# A minibinder for a DNA primase/polymerase domain

The target is a DNA primase/polymerase bifunctional N-terminal domain-containing protein, possibly just one domain of it. Its site combines a helix, neighboring loops and strands, and the end of the chain.

Target sequence: MLYHISRTRCEVCGTYLGAAQAHGGSSRRYCSPACKQRAYRDRRAIPSELKTLHRWARADGKRPIQPSGLPASTTDPSTWSDYRDVQSGTGDGMGIMLGDGLACYDLDHCLGTDRLLELLGRVKEPVIWSEISMSGDGLHIFVRSTAPSYKRGGVEYYSHGRFIRMTGRRYRI

The starting binder has 63 residues and meets the site with two helices: DDDDEERLIELYIRFLQNQIRLYRQLIRASGGNNEEPRETYRELRRWLREARRERRRLRRRRQ

Here is the predicted structure of the unmutated complex.
């Protein structure tokens, strides 16, 4: 039972995958061919600006790891990988290391609230990519910026030394 | 609440307008050599048209 916790819901729509009929166990990711196709399209929508970076890692939850399973460090580029190399392997997902003009707003508990659009007013940089966070109620907004990290007024903004677990669940702002 | 919906769509429209301005600047600065910013620009303009249509629907509903 615990073995399937990370895979008990569809990665696209959140529909329960039926714990009593977890065929193939931990490998099932989607409730339907439609959601599988949606996930494929969303991953293809990730900009080449991000895909060409040598800043990728596998993820175990929000913890960065190398495809081999060894830890990845947010400050040691020798532990980072190319996008191609993180499409499979150890862990339950992938993410990207911030820095060198790649920054991210981390907005928690904002989807479905009036607060979302007010917080978006604080995003002054060109948005590269926006996706729904692991929790399902937050947003990761990737921007072109070298401005220093800050945490103010309910906005978390990081521009270095941070791993962002990505979901590939594109959010159209 | 209809007033909240209209206020929210106005905030969204302002956000889109700012993003469109930023992408125009990026495209001009790049000399148009990268298609990806142009695709984003077109997408943003499409979203802005849709948002303006929604604003009109909200305003008509209140009449």
């Amino acid at each position: 039972m615990l073995y399937h916790i990370s895979r008990t819901r569809c990665e696209v729509c959140g529909t329960y995958l039926g714990a009593a009929q977890a065929h193939g166990g931990s490998s099932r990711r989607y409730c339907s061919p439609a959601c599988k196709q949606r996930a494929y399209r969303d991953r293809r929508a990730i900009p080449s600006e991000l895909k060409t970076l040598h800043r990728w890692a596998r993820a175990d939850g929000k913890r960065p790891i190398q495809p081999s399973g060894l830890p990845a460090s947010t400050t040691d580029p020798s532990t980072w990988s190319d996008y191609r190399d993180v499409q499979s392997g150890t862990g339950d997902g992938m993410g990207i290391m911030l820095g060198d003009g790649l920054a991210c707003y981390d907005l928690d508990h904002c989807l479905g609230t009036d607060r979302l659009l007010e917080l978006l007013g604080r995003v002054k940089e060109p948005v590269i990519w926006s996706e729904i966070s692991m929790s399902g109620d937050g947003l990761h907004i990737f921007v072109r910026s070298t401005a220093p990290s800050y945490k103010r007024g309910g906005v978390e903004y990081y521009s270095h030394g941070r791993f962002i677990r990505m979901t590939g669940r594109r959010y159209r702002i | 609440d209809d007033d909240d919906e209209e206020r929210l769509i106005e905030l969204y429209i302002r956000f889109l307008q700012n993003q469109i301005r930023l992408y125009r600047q990026l495209i001009r600065a790049s000399g148009g050599n990268n298609e990806e910013p142009r695709e984003t620009y077109r997408e943003l303009r499409r979203w802005l048209r849709e948002a303006r249509r929604e604003r009109r629907r909200l305003r008509r509903r209140r009449q």

All structures and outcomes here are computed, not measured in an assay. Each design is compared with the reference, the best design so far. Residues belong to the binder unless identified as the target's.

## The middle of helix 1 and its surroundings

Design 1 is Phe15His/Glu50Tyr. Phe15 nestles among target Leu120, Val123, Val127 and Ile173, while Glu50, on helix 2, grazes target Arg172. Is the variant likely to gain or lose affinity?

Prediction: Likely to lose a great deal, with no reliable placement on the target. Polar histidine probably suits that hydrophobic patch poorly, though either mutation could be responsible.

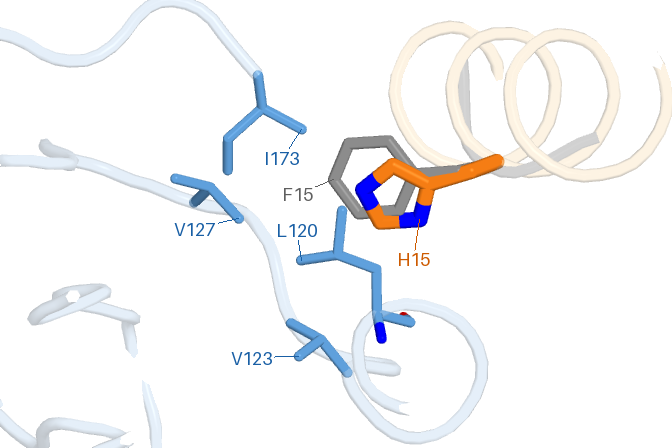
Phe15His on the reference pose near target Leu120, Val123, Val127 and Ile173, with the old side chain gray, the new orange and target residues blue. The close-ups each come from a single predicted structure, whose polar contacts are dashed; some don't hold up in repeat predictions, and the text doesn't count them.

Design 2 is Tyr12Asp. Tyr12 rests against target Leu117 and Ile173 and hydrogen-bonds to the latter's backbone. How does the variant stack up against the reference?

Prediction: Far behind it, with no dependable binding mode. Aspartate likely removes the ring's packing and puts a charge against nonpolar side chains.

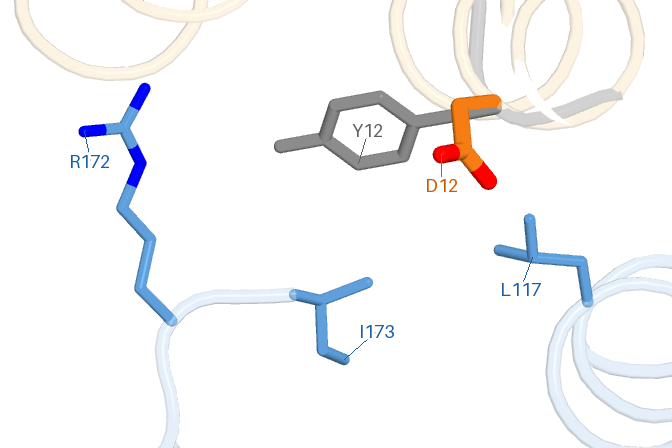
Tyr12Asp on the reference pose near target Leu117, Arg172 and Ile173.

Design 3 is Ile20Val, at a helix 1 position without lasting target contact. Is the variant predicted to bind less well than the reference?

Prediction: No, it binds better and becomes the reference. Val20 makes no lasting contact either, so the contacts leave the gain unexplained.

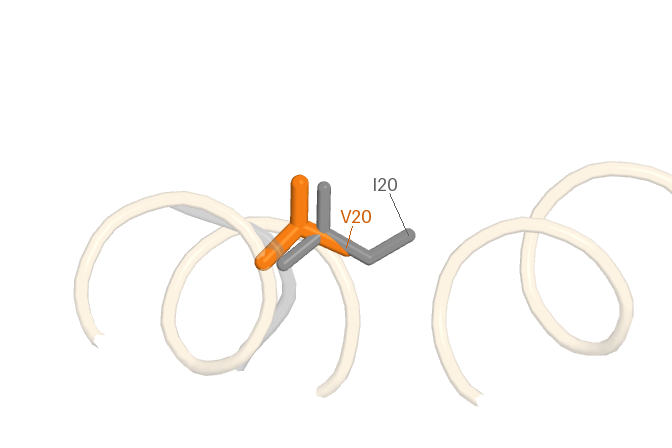
Ile20Val, with no target residue close enough to draw.

## The edges of the interface

Design 4 is Asp4Asn. Asp4, early in helix 1, has no stable partner in the reference, although it lies near target Asp114 in the starting design. What is the expected affinity change?

Prediction: An increase, and Asn4 joins Val20 in the reference. It hydrogen-bonds to target Asp114. A neutral amide can donate that bond, whereas a carboxylate would probably be repelled.

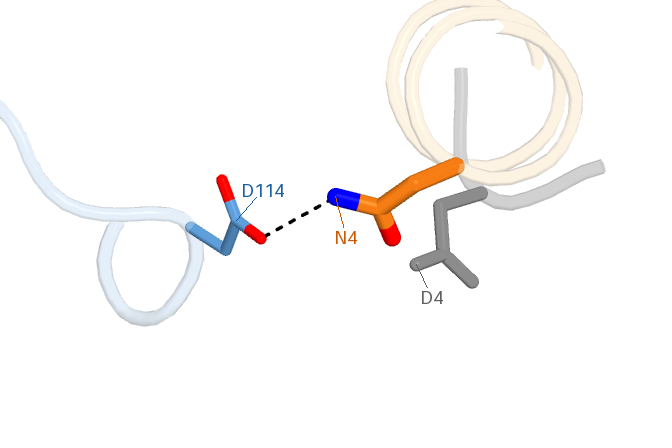
Asp4Asn beside target Asp114.

Design 5 is Leu22Ile. Further along helix 1, Leu22 leans on the target loop at Glu125 and Pro126. What would you expect?

Prediction: Roughly unchanged binding, so the reference stays. Ile22 keeps only target Pro126, and Leu26 loses its contacts, while Tyr12 gains target Leu120. A similarly sized aliphatic residue seems acceptable here.

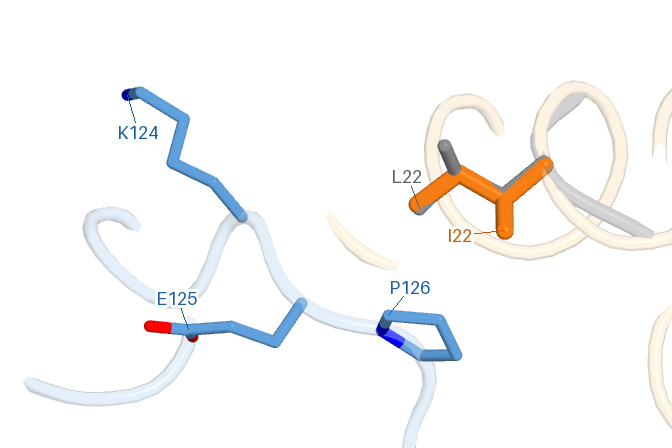
Leu22Ile beside target Lys124, Glu125 and Pro126.

Design 6 is Trp47Phe. Trp47, on helix 2, lies against target Arg172. Is it true that the mutation would impair recognition?

Prediction: True, recognition would be impaired. Phe47 touches target Ile173 instead, and Glu43 gains a salt bridge to target Arg172. The broader indole may be a better surface for arginine.

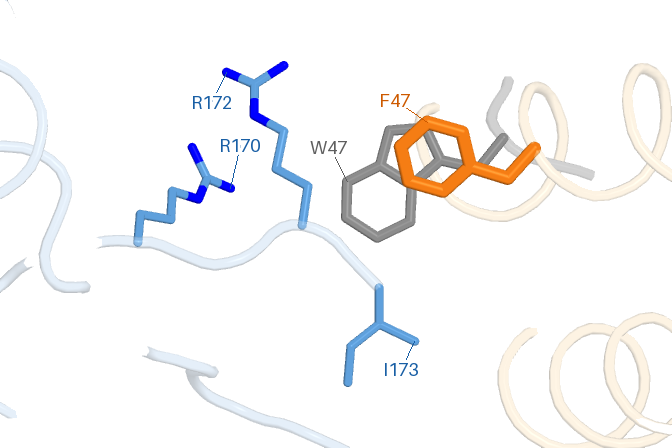
Trp47Phe near target Arg170, Arg172 and Ile173.

Design 7 is Gln19Leu/Glu36Asp. Gln19 touches target Val127 and hydrogen-bonds to the backbone there and at target Glu125. Glu36, on helix 2, contacts target Pro47 and hydrogen-bonds to target Ser48 and the backbone of target Glu49. Is affinity likely to rise or fall?

Prediction: Likely to fall sharply, with no convincing complex. Leucine's side chain cannot hydrogen-bond and aspartate has less reach, so either could be the cause.

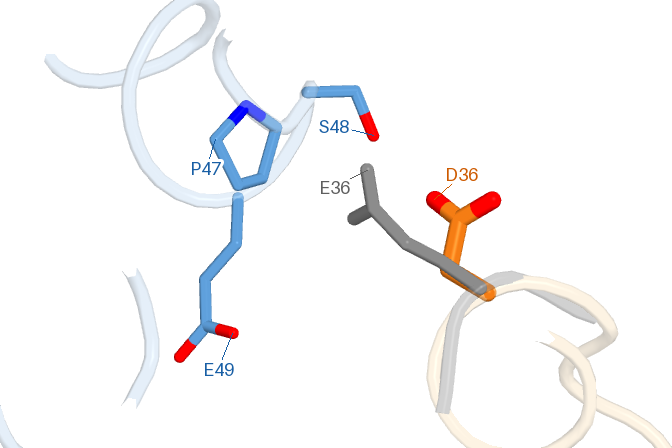
Glu36Asp on the reference pose near target Pro47, Ser48 and Glu49.

## Helix 1 along the target helix

Design 8 is Arg7Glu. Arg7 forms a salt bridge with target Glu118. How does the variant compare with the reference?

Prediction: Behind it. Glu7 finds no regular partner, presumably because reversing the charge forfeits the attraction to this acidic helix.

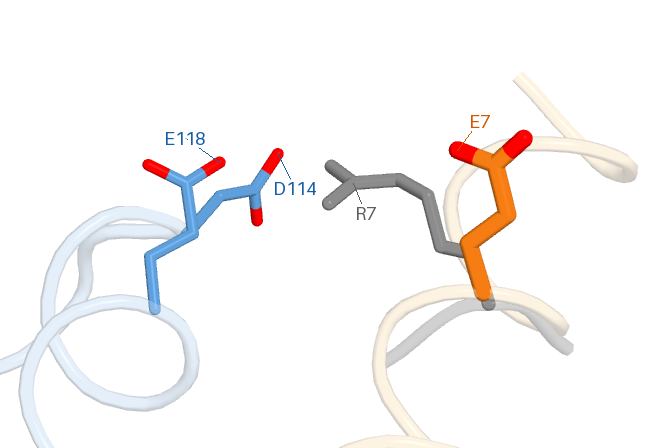
Arg7Glu near target Asp114 and Glu118.

Design 9 is Leu8Glu. Leu8 sits against target Asp114 and Leu117. Is weaker binding predicted?

Prediction: Yes, much weaker. Glu8 still touches target Leu117 but brings a negative charge near target Asp114. Asn4 loses its hydrogen bond, and Phe15 loses target Val127. Repulsion probably unsettles the helix's placement.

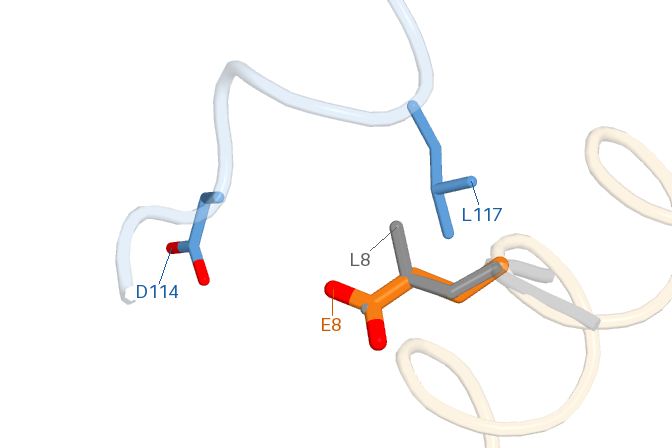
Leu8Glu beside target Asp114 and Leu117.

Design 10 is Phe15Asn, replacing the ring amid target Leu120, Val123, Val127 and Ile173. What affinity change is expected?

Prediction: A large decrease, with no trustworthy placement. This lone mutation suggests that a small polar side chain cannot cover the hydrophobic patch.

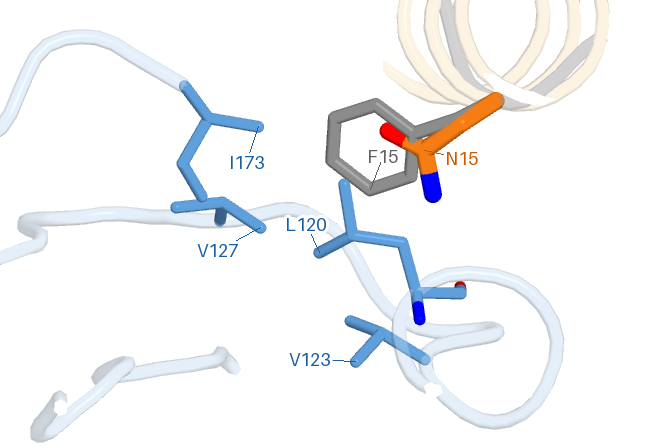
Phe15Asn on the reference pose near target Leu120, Val123, Val127 and Ile173.

Design 11 is Leu11Asn/Leu26Asp. Leu11 rests on target Glu118, and Leu26, far along the same helix, on target Pro126 and Arg144. What would you expect of the pair?

Prediction: Much weaker binding, likely, and the complex is uncertain. Both mutations trade nonpolar packing for short polar groups that favor helices less, and their effects cannot be separated.

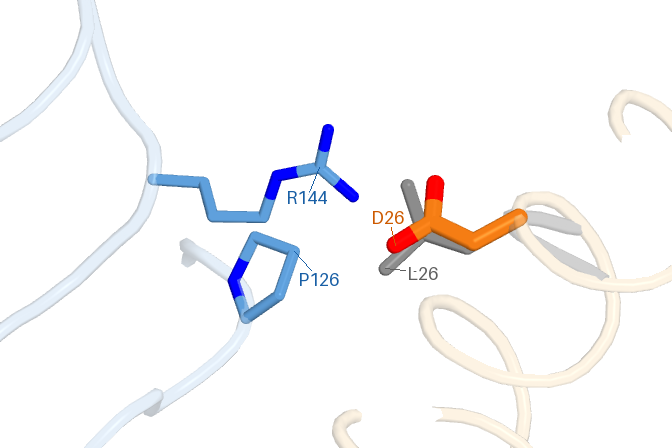
Leu26Asp on the reference pose near target Pro126 and Arg144.

## Around the target's C-terminus and Leu117

Design 12 is Trp47His, again changing the ring that lies on target Arg172. Would this impair recognition?

Prediction: Yes, it would. His47 touches target Arg172 and Ile173 and hydrogen-bonds to the latter's backbone, while Tyr12 loses its own bond there. Both smaller rings fall short, which suggests that tryptophan's size matters.

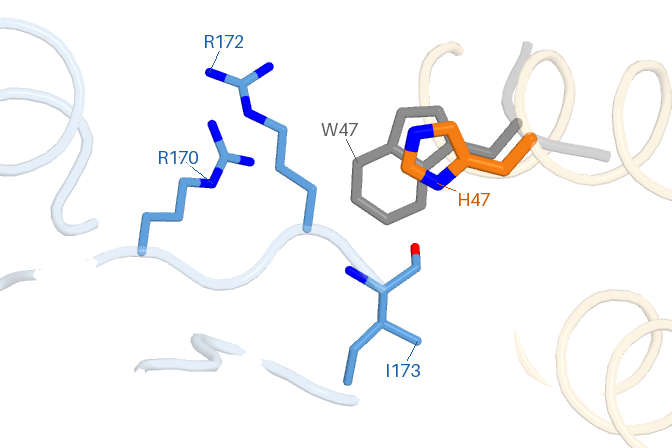
Trp47His near target Arg170, Arg172 and Ile173.

Design 13 is Tyr12Trp/Glu50Asp. Tyr12 contacts target Leu117 and Ile173, bonding to the latter's backbone, and Glu50 now forms a salt bridge with target Arg172. Is a gain or a loss of affinity likelier?

Prediction: A large loss. Trp12 keeps the packing without the hydrogen bond, and the shorter Asp50 loses target Arg172, which Glu43 picks up. Either missing interaction could account for the drop.

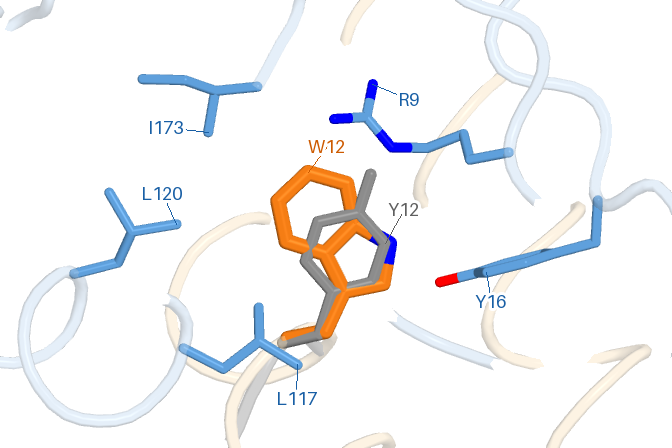
Tyr12Trp near target Leu117, Leu120 and Ile173.

Design 14 is Leu8Val, changing the residue against target Asp114 and Leu117. Where does it stand against the reference?

Prediction: Behind it. Val8 reaches only target Leu117. Valine is shorter and less suited to helices, but avoids the repulsion that probably makes glutamate costlier here.

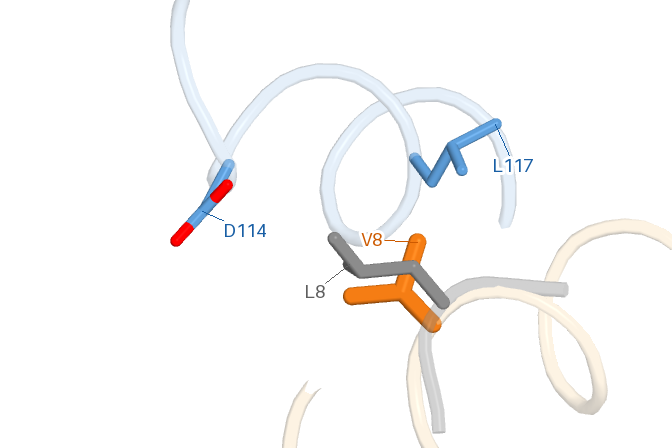
Leu8Val beside target Asp114 and Leu117.

Design 15 is Leu8Gly/Phe15Val. Leu8 contacts target Asp114 and Leu117, and Phe15 spans target Leu120, Val123, Val127 and Ile173. Is the variant predicted to bind less well?

Prediction: Yes, less well. Gly8 only brushes target Leu117, Val15 keeps just target Leu120, and Asn4 loses its hydrogen bond. The decline is milder than with Glu8 or Asn15 alone, suggesting that lost bulk costs less than misplaced polarity.

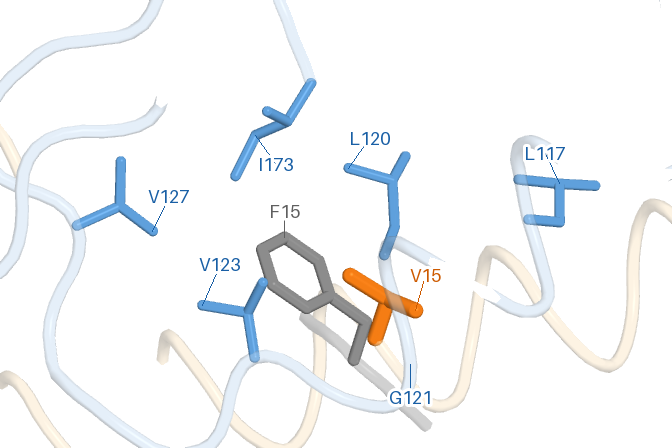
Phe15Val near target Leu120, Val123, Val127 and Ile173.

## The target loop around Pro126 and its neighbors

Design 16 is Leu26Ile/Glu43Leu. Leu26 touches target Pro126 and Arg144, while Glu43, on helix 2, forms a salt bridge with target Arg170. What is the expected affinity change?

Prediction: None to speak of, and the reference stays. Ile26 keeps both contacts, while Leu43 hardly reaches target Arg170. The salt bridge looks dispensable, unless the two mutations offset each other.

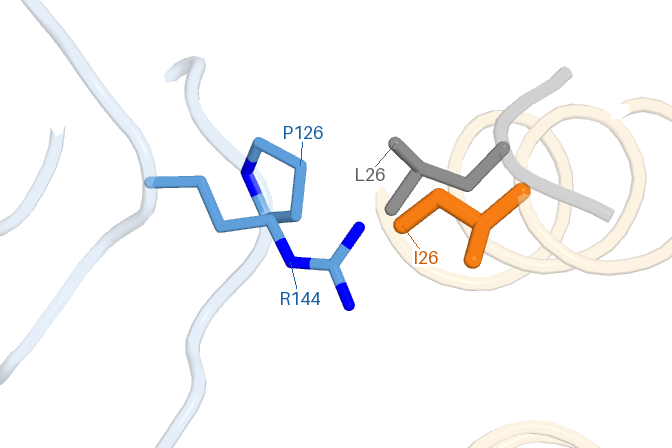
Leu26Ile beside target Pro126 and Arg144.

Design 17 is Leu22Tyr, at the position lying on target Glu125 and Pro126. What would you expect?

Prediction: Much weaker binding, likely. Tyr22 keeps both contacts and hydrogen-bonds to the backbone of target Lys124. However, Leu11, Phe15 and Tyr23 lose target Glu118, Leu120 and Pro126, respectively. Unlike isoleucine, the bulky ring may push the helix out of place.

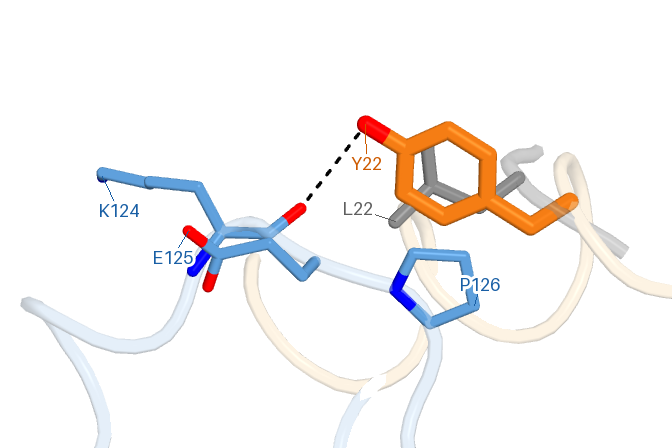
Leu22Tyr beside target Lys124, Glu125 and Pro126.

Design 18 is Phe15His/Leu22Gln. Phe15 covers target Leu120, Val123, Val127 and Ile173, and Leu22 meets target Glu125 and Pro126. Is it true that recognition would suffer?

Prediction: True, and severely. The binder docks differently, with His15 against target Thr15 and Cys31 and Gln22 lacking a stable partner. Making both residues polar probably leaves too little hydrophobic surface for the original site.

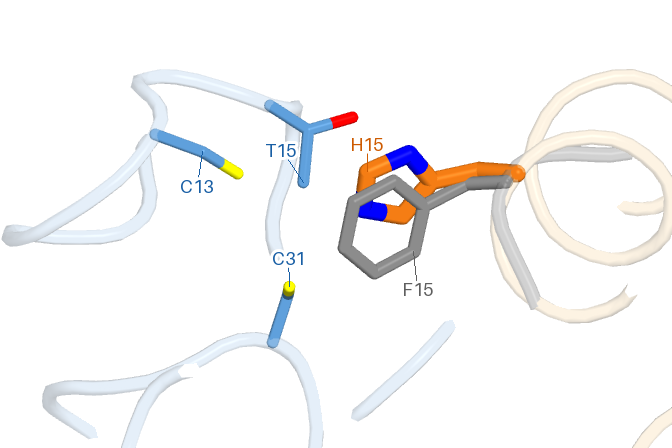
Phe15His near target Cys13, Thr15 and Cys31, with the old binder laid onto the new pose.

Design 19 is Phe15Tyr/Pro37Tyr. Phe15 contacts target Leu120, Val123, Val127 and Ile173, while Pro37, on helix 2, has no consistent target partner. Is the variant likely to gain or lose affinity?

Prediction: Likely to gain, and it becomes the reference. Tyr15 retains all those contacts except target Val123, and Tyr37 hydrogen-bonds to target Arg144. Nearby packing shifts, with Tyr12 gaining target Leu120 and Gln19 gaining target Pro126. Keeping a large ring while adding a bond plausibly helps, but neither mutation is tested alone.

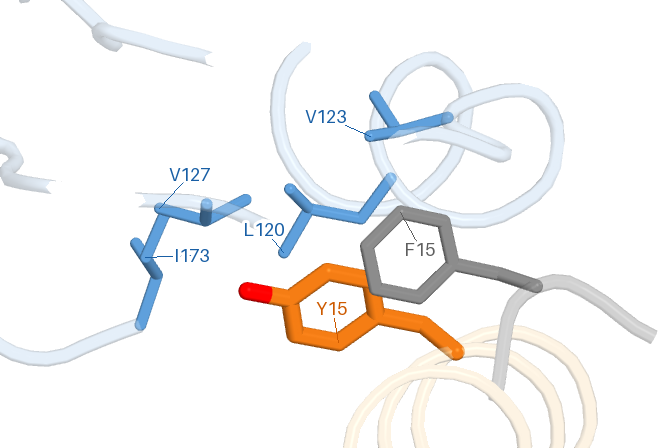
Phe15Tyr near target Leu120, Val123, Val127 and Ile173.

## What the target wants

The best design carries Asp4Asn/Phe15Tyr/Ile20Val/Pro37Tyr and is predicted to bind far better than the start, with a confidently modelled interface: DDDNEERLIELYIRYLQNQVRLYRQLIRASGGNNEEYRETYRELRRWLREARRERRRLRRRRQ

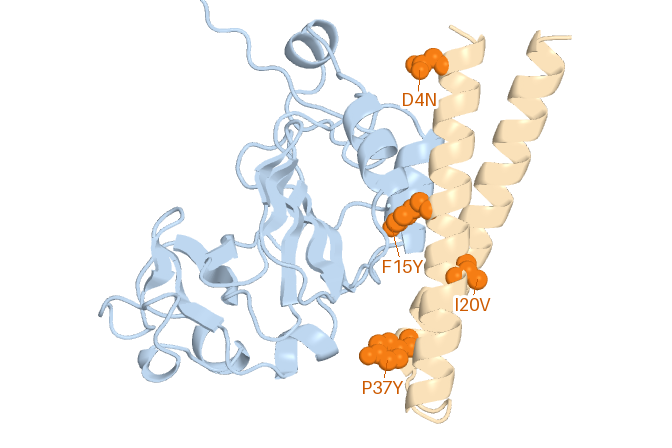
The final complex, with the target pale blue, the binder pale orange and side chains that differ from the start as orange spheres.

The predictions favor a hydrophobic core on helix 1: leucine at 8, tyrosine at 12 and phenylalanine or tyrosine at 15, covering target Leu117, Leu120, Val127 and Ile173. Beside the acidic target Asp114 and Glu118, they favor a neutral hydrogen-bond donor at 4 and a positive charge at 7. Position 22 suits leucine or isoleucine against target Pro126, and position 47 suits tryptophan against target Arg172. Valine at 20 helps for no evident reason.

Support is less direct for Leu11, an aliphatic residue at 26, and the polar contacts of Gln19, Glu36, Tyr37 and Glu50, since these positions change only in pairs.

The predictions argue against acids at 4, 7, 8 and 12, small or strongly polar residues at 15, a bulky ring at 22 and smaller rings at 47. A new hydrogen bond is unlikely to pay if it displaces the contacts around it.